The target is the RNA-binding protein KhpA from Acidobacteriota.

Target sequence: MSAAEDLLAVVRLLVDDPKATRVEEVAAGGAIELRLGVTEADRGKVIGRRGRTIDALRALAHARGEREGRDYAVELLED

Starting antibody Fv, numbered sequentially along each chain: VH: QVQLQQSGAELARPGASVKLSCKATGYNFTSGEMQWVKQRPGQGMEWIGAIRPFSGFARYTQKFKGKATLTADKSSSTAFMQLRSLASEDSAVYYCARPGAPYRYYALDYWGQGTTLTVSS VL: QAVVTQESALTTSPGETVTLTCRSSTGIDEDLHVVNWVQEKPDHLFTGLIGGTSDRFPGVPARFSGSLIGDKAALTITGAQTEDEAIYFCALWNETYSVFGGGTKLTVL

Every structure and outcome here is a computed prediction, and none has been measured.

The first variant combines heavy-chain Y103R with light-chain N94W. Y103 rests against target R58 and A59, while N94 only grazes target R43. The pair ranks far worse than the starting design, which remains the incumbent. No reliable complex emerges, so contacts cannot explain the result, though an arginine beside target R58 could be repelled.

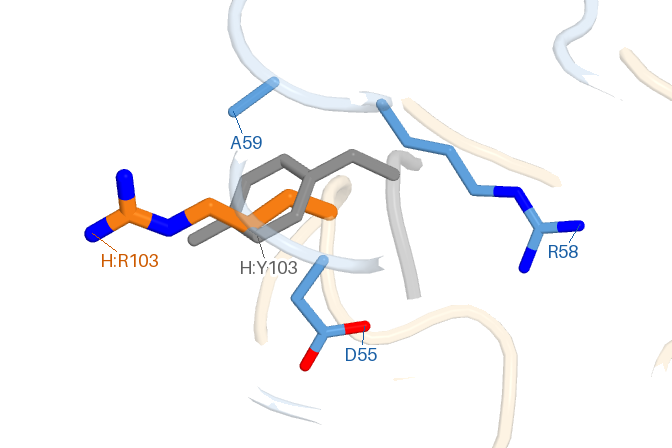
Heavy-chain Y103R, with the old side chain in gray, the new one in orange, and target D55, R58 and A59 in blue. Here and below, any dashes link polar atoms that lie close in one sampled model; the text counts only contacts that most of the models share.

Next comes heavy-chain R104F with light-chain D31V. R104 forms a salt bridge to target D55, and D31 brushes target G44, I47, G48 and R49. The modelled interaction gets much weaker. The antibody cannot be placed with confidence. Losing the salt bridge is a plausible cause, but neither change is tested alone.

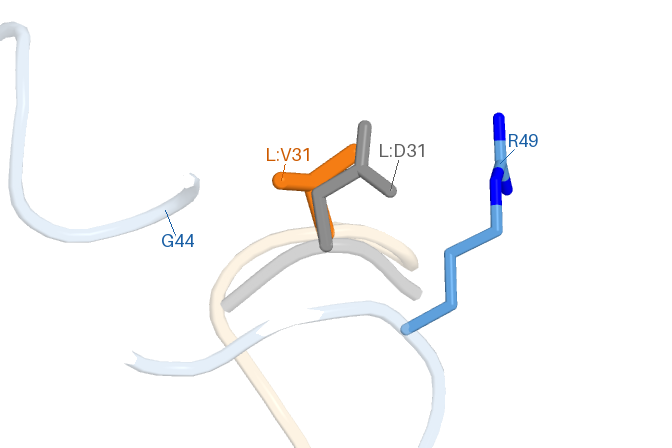
Light-chain D31V beside target G44 and R49.

Light-chain N94G removes the side chain that skims target R43. It ranks about level with the incumbent and is not kept. The glycine stays in faint contact with that arginine, while light-chain E95 loses target I47, I54 and its salt bridge to R58, and approaches the like-charged target E78. The contacts do not explain why this costs so little.

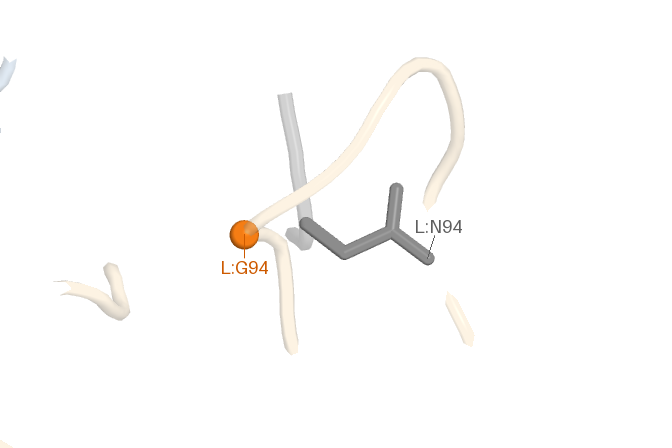
Light-chain N94G, with no target residue near enough to draw.

Heavy-chain F57M+Y105E replaces two aromatics: F57 lies against target A28, A31 and E33, and Y105 against target R58. This variant is inferior by the score. Of its three partners, position 57 keeps only target E33. E105 still touches target R58 but makes no salt bridge. Reduced packing may be the cost, despite a new salt bridge between light-chain E30 and target R50.

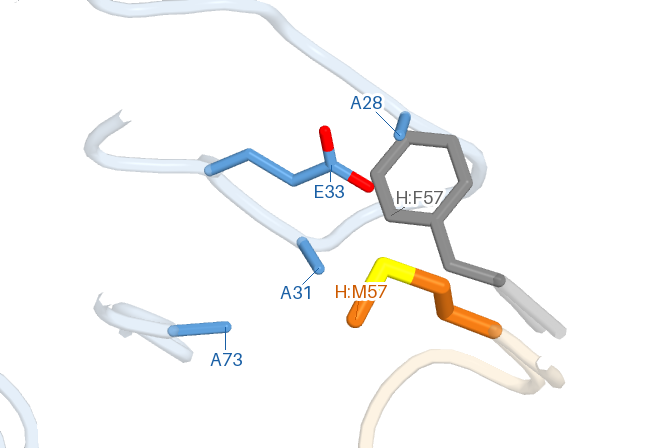
Heavy-chain F57M with target A28, A31, E33 and A73.

Light-chain G52D+N94Y alters two marginal contacts, with target R50 and R43 respectively. It is computed to be strongly unfavorable. There is no trustworthy pose to inspect. Both variants with an aromatic at light-chain 94 fare badly while glycine is tolerated, which suggests limited room, although each carries a second change.

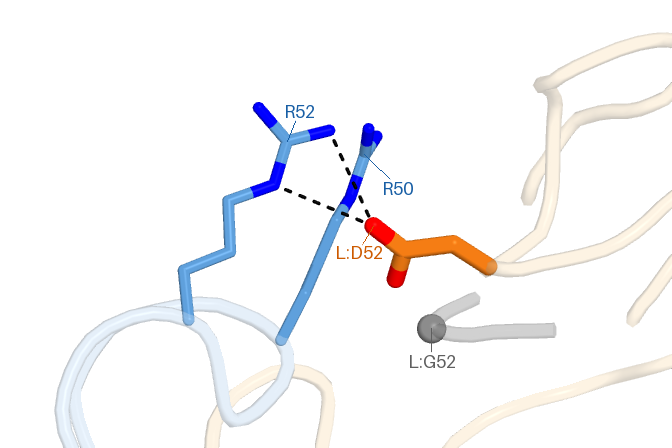
Light-chain G52D near target R50 and R52.

Heavy-chain Y103W enlarges the CDR-H3 ring that sits on target R58 and A59. The modelled interaction gets stronger, and this becomes the incumbent. Tryptophan keeps both contacts and adds target D55 and H62. Those residues lie on successive turns of a helix, and the broader indole probably covers that face more completely.

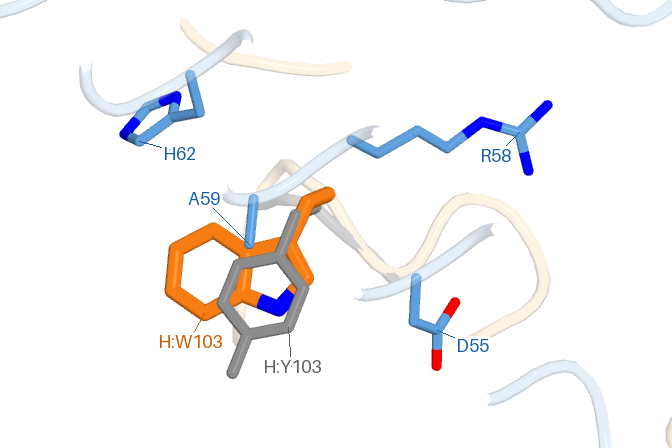
Heavy-chain Y103W against target D55, R58, A59 and H62.

On that background, light-chain D31E+L32Q lengthens the aspartate near target G44 and R49 and puts a polar group where leucine leans on target R43. It ranks worse. E31 now packs against target G44 and R49, but Q32 makes only glancing contacts, and light-chain V34 loses target R50. The lost nonpolar packing may outweigh the gain.

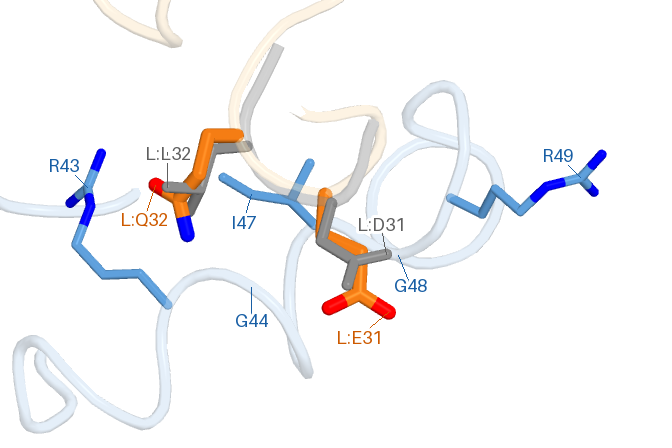
Light-chain D31E+L32Q with target R43, G44, I47, G48 and R49.

Light-chain L32Y puts a ring in place of the same leucine on target R43. The score is essentially unchanged, so the incumbent stays. Tyrosine retains that contact and adds target G44, suggesting that either side chain supplies adequate packing here.

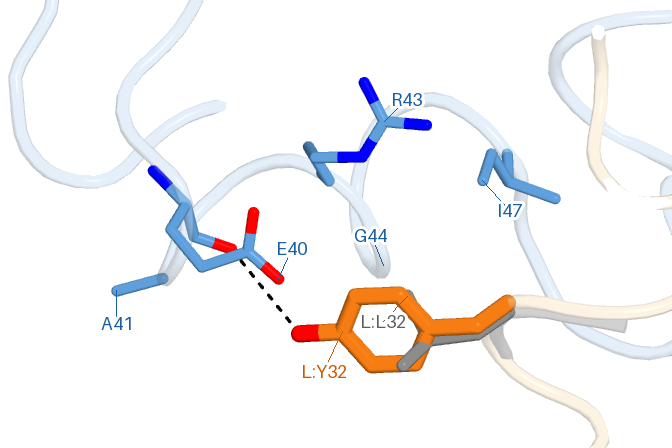
Light-chain L32Y among target E40, A41, R43, G44 and I47.

Heavy-chain Y105K is then paired with light-chain D31Y. In the incumbent, Y105 contacts target R58 and hydrogen-bonds to the backbone of target V74, while D31 scarcely reaches the target's G44 to R49 stretch. The variant is superior by the score, and both changes carry forward. K105 forms a salt bridge with target E75, though it also lies against the like-charged R58. Y31 settles on target G44, G48 and R49, and heavy-chain F57 loses target E33. Glycines leave backbone exposed for a flat ring to cover, so the new packing, the salt bridge or both could be responsible.

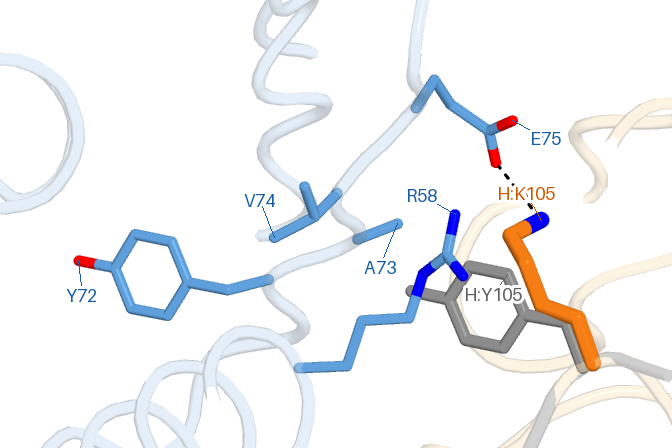
Heavy-chain Y105K with target R58, Y72, A73, V74 and E75.

Heavy-chain R59L+K105N removes two positive charges near target E75, one barely in contact and the other salt-bridged to it. The result ranks far worse. L59 has no stable partner, N105 merely grazes target R58, and light-chain V34 loses target R50 as several CDR-H2 contacts shift. Positive charge near target E75 probably matters, though the two contributions cannot be separated.

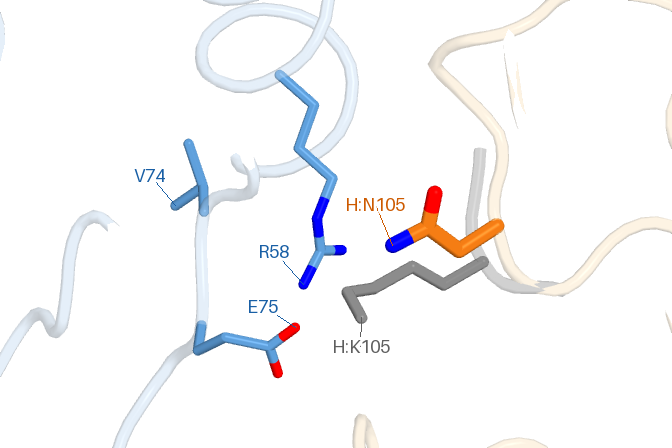
Heavy-chain K105N near target R58, V74 and E75.

Light-chain E30G+D55E changes two acids facing target arginines. E30 packs and pairs with target R49 and shares a backbone hydrogen bond with target R50, while light-chain D55 pairs with target R52. The modelled interaction gets weaker. The backbone bond survives and E55 keeps its salt bridge, leaving the lost contacts with target R49 as the likelier cause.

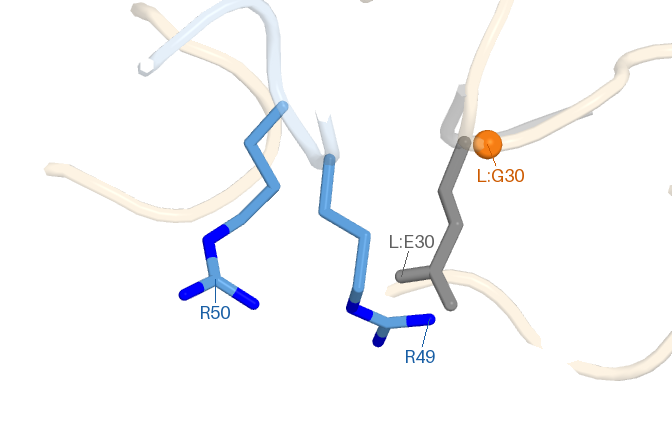
Light-chain E30G beside target R49 and R50.

Heavy-chain F54N swaps a small amide for the ring now touching target G30, A31, R70 and D71. It is computed to be about neutral and is not adopted. Asparagine gives up target R70 but hydrogen-bonds to target D71 and the G30 backbone, and heavy-chain F57 regains target E33. These gains seem to roughly offset the missing ring.

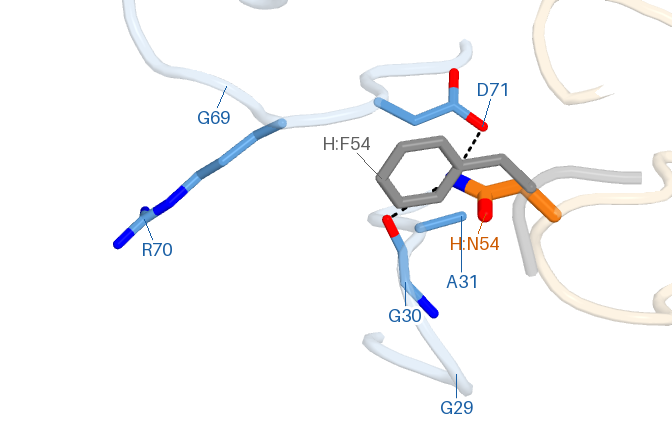
Heavy-chain F54N with target G30, A31, R70 and D71.

Heavy-chain F54E+F57R replaces that same ring along with F57, which currently rests only on target A28. This variant ranks better and takes over as the incumbent. E54 contacts target G30, A31 and D71, with a backbone hydrogen bond to G30. R57 forms a salt bridge to target E33 despite the nearby R35. Heavy-chain S55 picks up target A28, while light-chain E95 loses target I54. Since the neutral F54N makes similar contacts, the new salt bridge is an appealing explanation, but no variant isolates it.

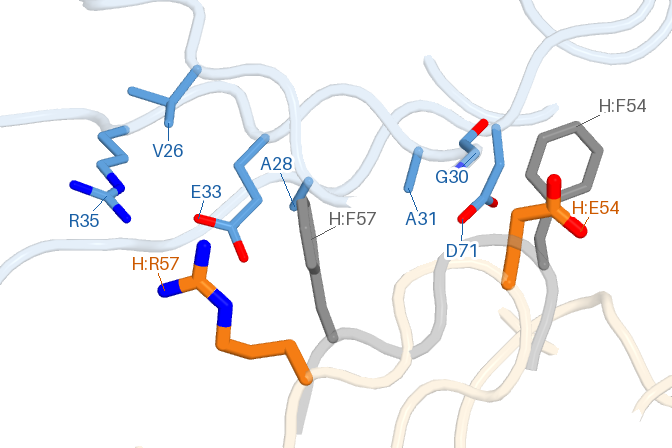
Heavy-chain F54E+F57R with target A28, G30, A31, E33, R35 and D71.

Light-chain L32Y+E95L changes the leucine on target R43 and the glutamate that pairs with target R58 and touches L76. It is far inferior by the score. Y32 shifts to target G44 and I47, and L95 packs only against target I47. L32Y alone is neutral on an earlier background, which points toward E95L. However, light-chain N94G loses the same salt bridge harmlessly. The acid may matter more now that heavy-chain K105 sits by target R58, or Y32 may fit poorly next to light-chain Y31.

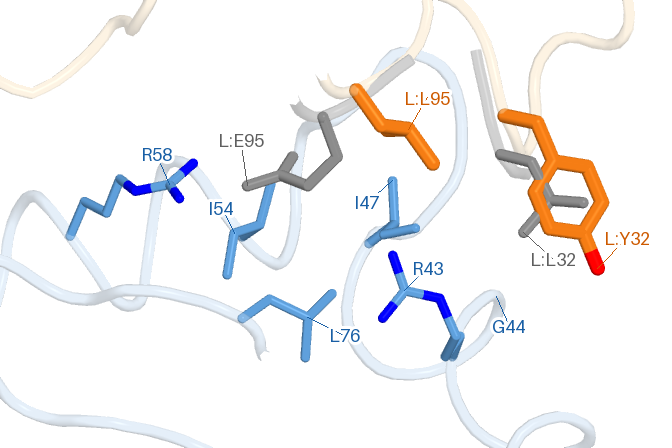
Light-chain L32Y+E95L with target R43, G44, I47, I54, R58 and L76.

Heavy-chain S31Y enlarges a CDR-H1 serine that just reaches target H62. The modelled interaction holds about steady, and the incumbent is retained. Tyrosine packs against target H62, E66 and D71, and it is unclear why the added contact brings no benefit.

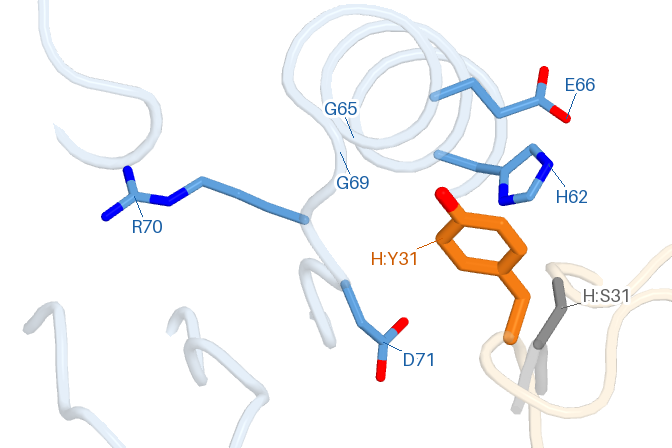
Heavy-chain S31Y near target H62, E66 and D71.

The best design overall carries heavy-chain F54E+F57R+Y103W+Y105K and light-chain D31Y. It ranks far better than the start, and its interface is predicted with confidence.

Final sequence: VH: QVQLQQSGAELARPGASVKLSCKATGYNFTSGEMQWVKQRPGQGMEWIGAIRPESGRARYTQKFKGKATLTADKSSSTAFMQLRSLASEDSAVYYCARPGAPWRKYALDYWGQGTTLTVSS VL: QAVVTQESALTTSPGETVTLTCRSSTGIDEYLHVVNWVQEKPDHLFTGLIGGTSDRFPGVPARFSGSLIGDKAALTITGAQTEDEAIYFCALWNETYSVFGGGTKLTVL

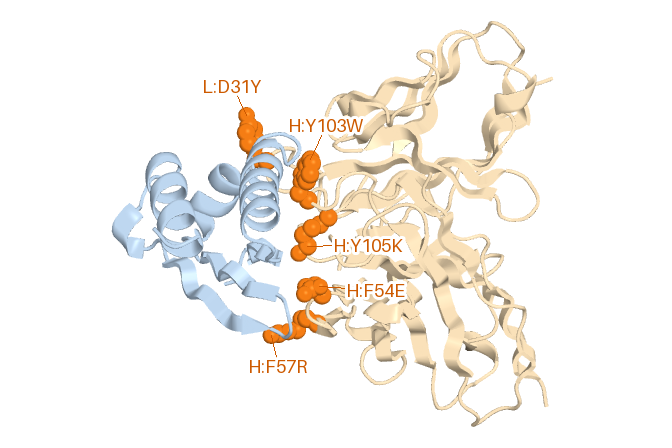
The final complex, with the target in pale blue, the antibody in pale orange and side chains that differ from the start as orange spheres.

Against this target, the predictions favor broad rings on the helical and glycine-rich surfaces, with charges matched to their local partners. Tryptophan at heavy-chain 103 covers the target helix from D55 to H62, and is the only improvement traced to a single change. Tyrosine at light-chain 31 covers target G44, G48 and R49, though its support comes from a paired change.

The favored heavy chain supplies positive residues to the target's acids: R52 to target D71, R57 to target E33, R104 to target D55 and K105 to target E75. The light chain supplies acids to the target's arginines: E30 to target R49 and R50, D55 to target R52 and E95 to target R58. Heavy-chain 54 tolerates polar side chains, while leucine is a safe choice at light-chain 32.

The predictions argue against removing the charges at heavy-chain 104 and 105 or light-chain 30 and 95, placing arginine at heavy-chain 103, or adding a bulky aromatic at light-chain 94. Each of those warnings rests on variants with two changes. Extra contact alone does not ensure a better predicted interaction, as tyrosine at heavy-chain 31 or light-chain 32 shows.